Mutating a minibinder against a Porphyromonadaceae sorting domain protein

The target was the secretion system C-terminal sorting domain-containing protein from a Porphyromonadaceae bacterium.

Target sequence: MCVAFLFSAFSVEKSEEIKFDYQDKIALSREGGTTRSGSPITVEAENTREELTLHIQNYTGAATVEISGGRTFRRVNFDVQGEAVEVINIATLRAGTYTLRVILDSETYVGILTQRQYGR

Starting minibinder, 80 residues: SQEIKKMAYLLRLGLRRAEAAGFDAEEVKRKLDRVVEVMDRQGIEAGVEEGLREMADDPRLAEKYRRFIEDRRRRAAAAQ

Folding the sequences together gives this model.
């Protein structure tokens, strides 16, 4: 029965709701190092309560993601080879607003990450 | 599984494009939810095969899904 199968799927993915629905899109603004040498780099970000997802295109190099606000500071480093999708667990962030920085070689992208209250 | 979460993001991007193209977003979403569940349980290739089965009832959707999978495989090969 489809209900039993969906329940099993739900149990496996309980920590995230992969429903292709509500995601908070994060508007990013390029800051510093505004000159580019090639194809336009694109950086897109969105989050749920549990996860921040970054999509970086047309870039090869190191990437650093920083989340800061109040006493909170988190940093994640990864490499990008032309394109990357990076998923960062943010479930432990308290509700509130945070500065999100995506730091590439000569460019930094800045936006506001909003962590929603659990249950609302 | 980070790799499955990354694939789920890319499938969500595909869903938004399908919605803009006039497909029934709820039906496509239900199909993609099943695909992701199979990927998580049995691995990405099993999920890809489930997707081919799920999309088969709409030839236009099946074609778009096949092209999406081919594009992802091409990009993965180029990254090596």
């Amino acid at each position: 029965m489809c209900v039993a199968f969906l329940f099993s799927a739900f149990s496996v993915e309980k920590s995230e709701e992969i429903k292709f629905d509500y995601q908070d899109k994060i508007a990013l603004s390029r800051e510093g190092g505004t000159t580019r040498s090639g194809s336009p780099i694109t950086v897109e970000a969105e989050n749920t309560r549990e996860e921040l997802t970054l999509h970086i295109q047309n870039y090869t190099g190191a990437a650093t993601v920083e989340i800061s606000g109040g006493r909170t500071f988190r940093r994640v480093n990864f490499d990008v080879q032309g394109e990357a999708v990076e998923v960062i667990n943010i479930a432990t962030l308290r509700a509130g607003t945070y500065t999100l920085r995506v730091i590439l070689d000569s460019e930094t992208y800045v936006g506001i990450l909003t962590q929603r209250q659990y249950g609302r | 599984s980070q790799e499955i979460k990354k694939m789920a993001y890319l499938l969500r991007l595909g869903l938004r494009r399908a919605e803009a193209a006039g497909f029934d977003a709820e039906e496509v979403k239900r199909k993609l939810d099943r695909v992701v569940e199979v990927m998580d349980r049995q691995g990405i290739e099993a999920g890809v095969e489930e997707g081919l089965r799920e999309m088969a009832d709409d030839p236009r959707l099946a074609e778009k899904y096949r092209r999406f999978i081919e594009d992802r495989r091409r990009r993965a090969a180029a990254a090596q």

Nothing was measured in the lab; all structures and effects on binding are a model's predictions.

The first variant, R75->N in the binder's fourth helix, was a poorer predicted binder than the start. Neither design could be placed reliably on the target, so no contact explained the difference.

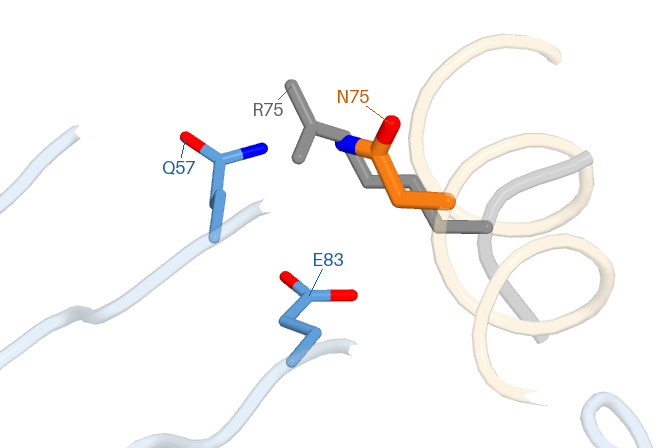
R75->N near target Q57 and E83, with the old side chain in gray, the new one in orange and target residues in blue. In every panel, a dashed line is a polar contact in that particular model; the text follows the consensus of the predictions, so the two can differ.

K6->Y, in the first helix, was also predicted to bind worse than the start. Trading a flexible cation for an aromatic ring left the binding mode unresolved, and the cause unclear.

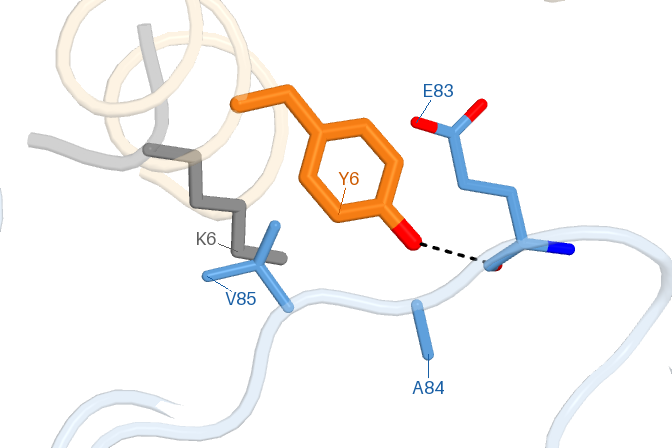
K6->Y beside target E83, A84 and V85.

With D33->E in the second helix, the modelled interface improved, and this variant became the running best. The binder now had a well-defined position, with its E33 against target F20. Glutamate's extra methylene may have helped it reach the ring.

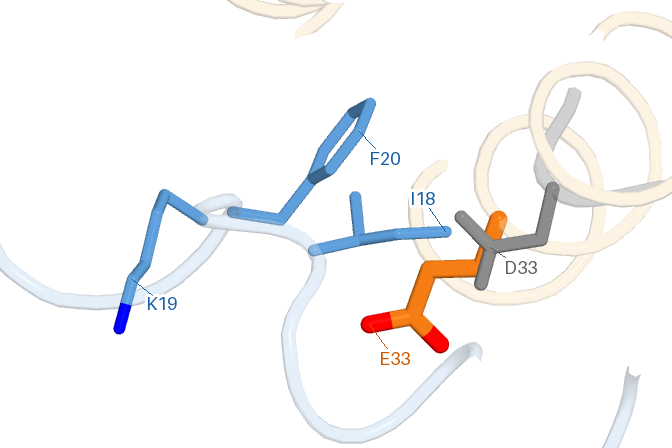
D33->E with target I18, K19 and F20.

K29->I, a turn earlier in that helix, was predicted to bind far more weakly than the running best. The lysine had rested on target F20 and formed a salt bridge with target D21. Isoleucine could offer a greasy surface but no charge, which may be why the binder's placement became uncertain.

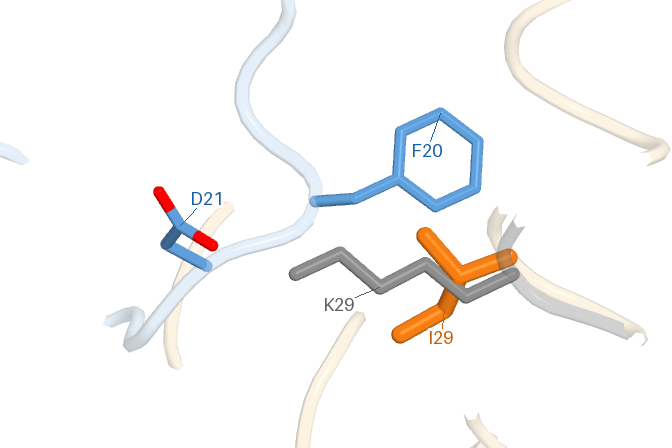
K29->I next to target F20 and D21.

Y9->F in the first helix made a much poorer predicted binder. The tyrosine had nestled among target E46, T53, H55 and V85, hydrogen bonding to the histidine. Removing just its hydroxyl left no dependable complex, suggesting that this partly polar patch suited a ring with a polar tip.

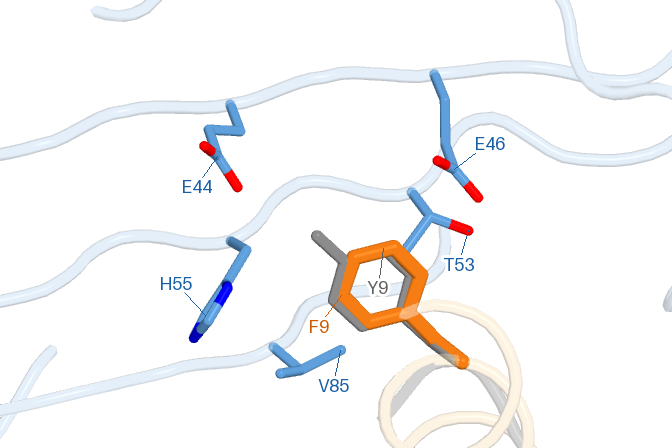
Y9->F among target E44, E46, T53, H55 and V85.

R75->K left predicted binding about the same and was not kept. The arginine had formed a salt bridge with target E83, which the lysine only grazed. Elsewhere, binder K5 gained contact with target I18, possibly offsetting the loss.

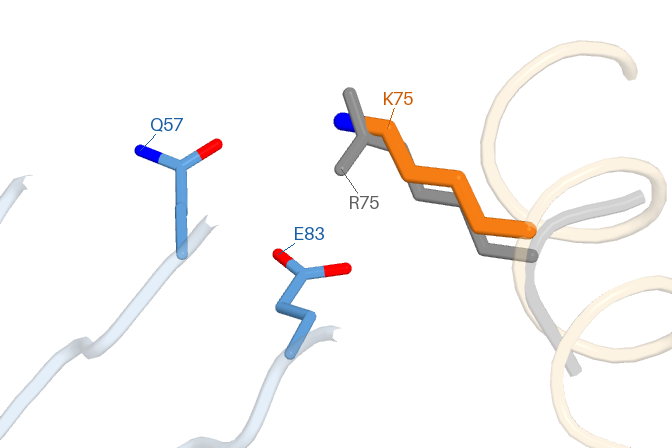
R75->K near target Q57 and E83.

After K5->M in the first helix, the modelled interface deteriorated sharply. The lysine had lain against target E51 and V87, pairing its charge with the glutamate. Methionine is similarly long but neutral, so the lost charge was a likely reason the binder no longer docked convincingly.

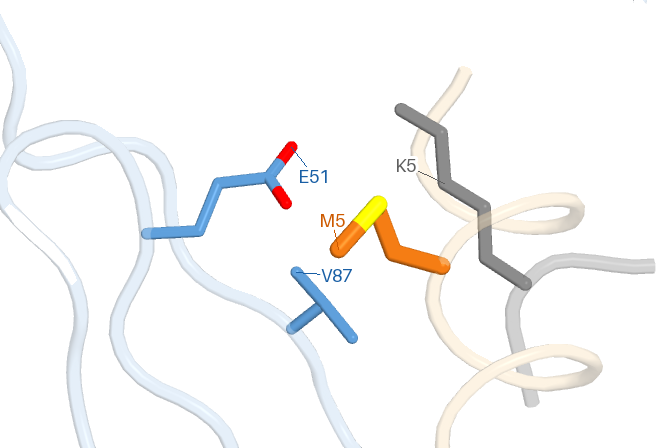
K5->M with target E51 and V87.

R67->E in the fourth helix was predicted to bind better, and it joined D33->E in the running best. Neither side chain made lasting contact with the target, so the contacts did not explain the gain. An effect on the binder's own fold or charge balance was one possibility.

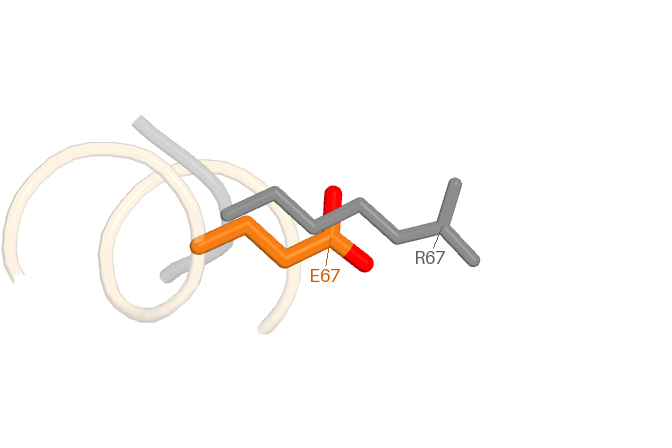
R67->E, with no target residue close enough to draw.

R75->A was predicted to bind more weakly than this new running best. Alanine hardly reached target E83, and the arginine's salt bridge was gone. Since lysine had been tolerated and asparagine had not, a positive charge near that glutamate may have mattered more than the bridge itself.

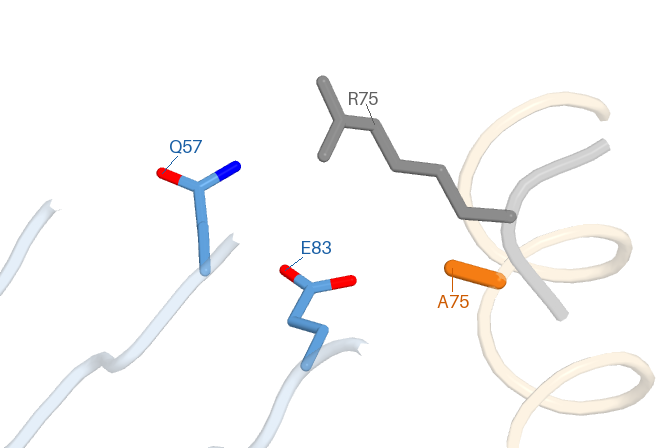
R75->A near target Q57 and E83.

L11->E in the first helix was predicted to bind far worse. The leucine had sat against target F20, and with glutamate no clear binding mode remained. A carboxylate is costly to shield from water and was probably a poor neighbor for the phenyl ring.

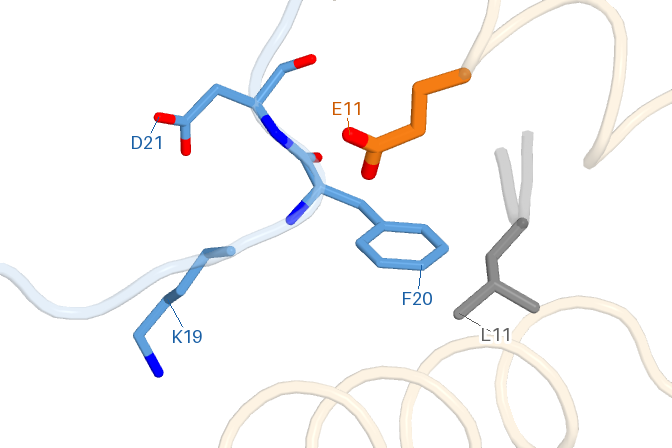
L11->E beside target K19, F20 and D21.

At the next position, R12->L gave a far poorer predicted binder. The arginine had touched target F20 and Q23 and formed a salt bridge with target E46, whereas leucine only brushed F20 and E46. The binder shifted, losing hydrogen bonds from its K6 to the target V85 backbone and from its Y9 to target H55, along with the contact between its L11 and target F20. The long, charged side chain apparently held its neighbors in register.

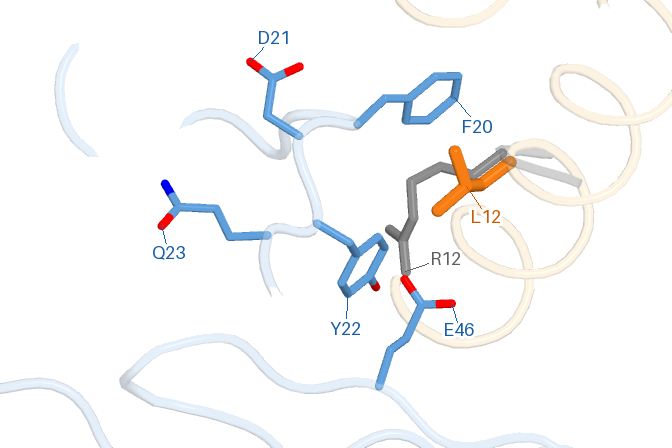
R12->L with target F20, D21, Y22, Q23 and E46.

The modelled interface deteriorated badly with A8->R, also in the first helix. The alanine had made only glancing contact with target I18 and F20, and with arginine the binder had no settled position. There was probably too little room for so large a residue.

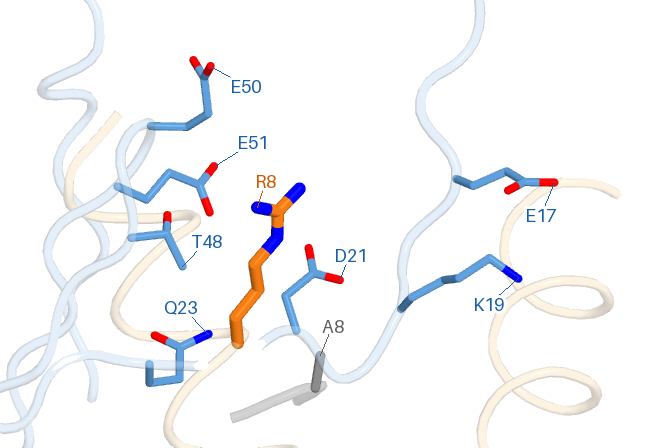
A8->R with nearby target residues, including E17, K19, D21 and Q23.

R12->K was predicted to bind about as well as the running best, which kept its arginine. Lysine preserved the contact with target F20 and the salt bridge to target E46, and it hydrogen bonded to target Q23. Either long cation seemed to serve. Binder Y9 lost its hydrogen bond to target H55 at no evident cost, so that bond alone may not explain the Y9->F result.

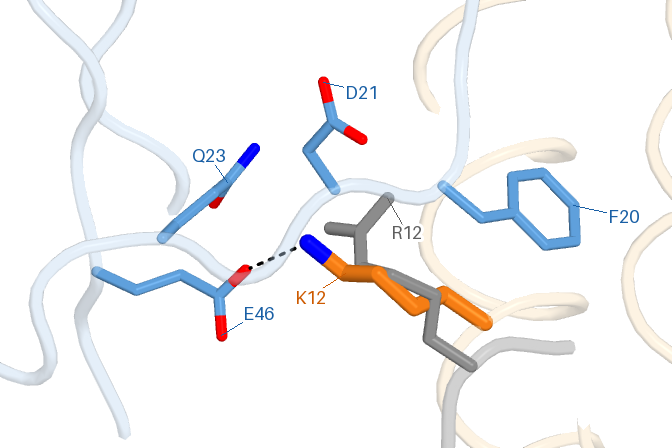
R12->K with target F20, D21, Q23 and E46.

K6->H was predicted to bind much more weakly. The lysine had leaned on target V85, hydrogen bonded to its backbone and formed a salt bridge with target E86. Histidine, shorter and mostly neutral, presumably could not do the same, and the docking became unreliable.

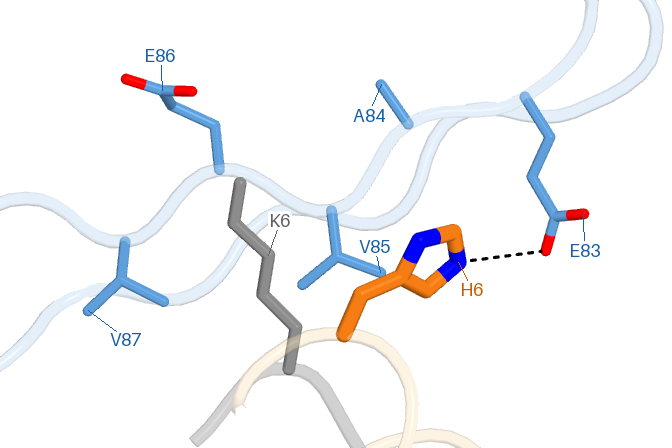
K6->H along target residues E83 to V87.

L10->H in the first helix was predicted to bind far more tightly and was carried forward. The leucine had rested on target V85, while the histidine hydrogen bonded to target E83, and the binder shifted. Binder Q2 moved its hydrogen bond from the backbone of target V87 to that of V85, gained another to target E86 and met target A84. Binder K5 lost its contact and salt bridge with target E51. A polar partner for the acidic strand may have favored a better overall seating.

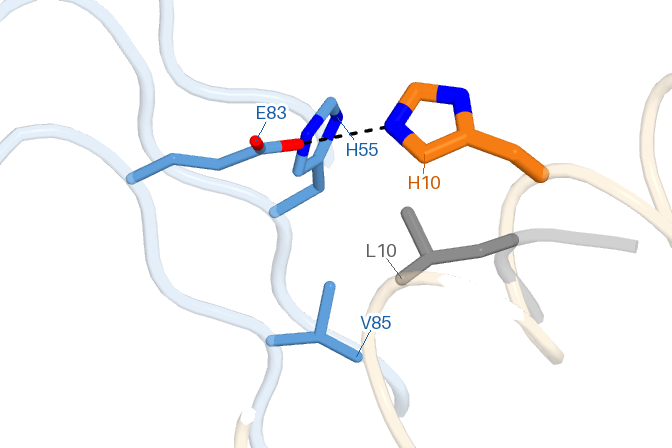
L10->H with target H55, E83 and V85.

D71->E in the fourth helix left the modelled interface essentially as good as before and was not adopted. Neither acid engaged the target consistently, so the added length seemed to have nothing to act on.

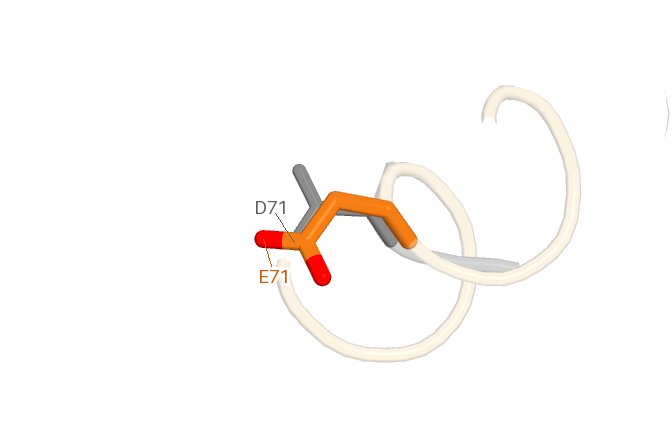
D71->E, with no target residue near enough to show.

R12->E made a much poorer predicted binder. In the shifted complex, the arginine had contacted target I18, F20, Q23 and T53, with hydrogen bonds to the target's T53 and K19 backbone and a salt bridge to its E46. Reversing the charge likely turned that last attraction into repulsion, and no trustworthy arrangement emerged.

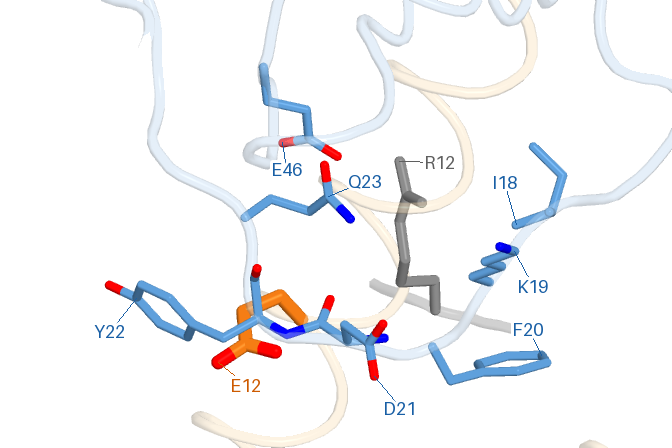
R12->E with target E46 and residues I18 to Q23.

K6->Y, now made on the running best, was predicted to bind far worse. The lysine had lain against target E83 and V85, and tyrosine left the binder's position in doubt. As with the earlier tyrosine and histidine, a ring seemed a poor substitute for a flexible cation beside this acidic strand.

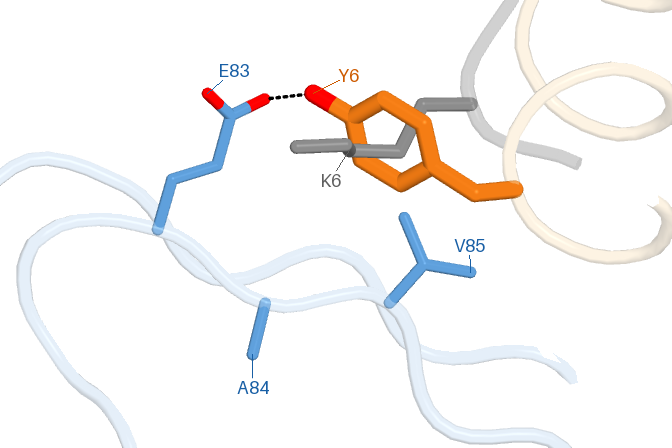
K6->Y next to target E83, A84 and V85.

The best design overall combined L10->H/D33->E/R67->E. It was a far better predicted binder than the start, with a confidently modelled interface.

Final sequence: SQEIKKMAYHLRLGLRRAEAAGFDAEEVKRKLERVVEVMDRQGIEAGVEEGLREMADDPRLAEKYREFIEDRRRRAAAAQ

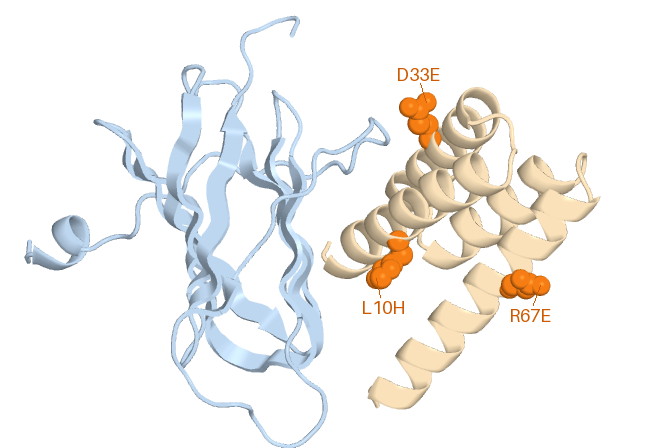
The final complex, with the target in pale blue, the binder in pale orange and the side chains that differ from the start as orange spheres.

Taken together, the predictions favored a binder that surrounds the target's loop residue F20 with hydrocarbon. Binder L11, L15, L32 and V36 supplied it, along with the long side chains of R12, K29 and E33, where glutamate did better than aspartate. Along the same target loop, binder K29 paired with D21, binder R16 reached Y22 and the F20 backbone, and the binder's small A8 fitted against I18.

On the target's glutamate-rich strands, the predictions favored cations and hydrogen bond donors, mostly from the first helix. That meant arginine or lysine at binder position 12 for target E46, tyrosine at 9 for target E44 and H55, and histidine at 10 for target E83. It also meant lysines at 5 and 6 which, with binder Q2, lined the target strand from E83 to E86. In the fourth helix, binder R72 paired with target E83, position 75 did best with a positive residue, and glutamate was preferred at 67 without a steady contact.

The changes to avoid, by these predictions, were removing the positive charge at binder positions 5, 6, 12, 29 or 75, placing an acid at 11 or 12, crowding position 8 with arginine, and taking the hydroxyl off the binder's Y9.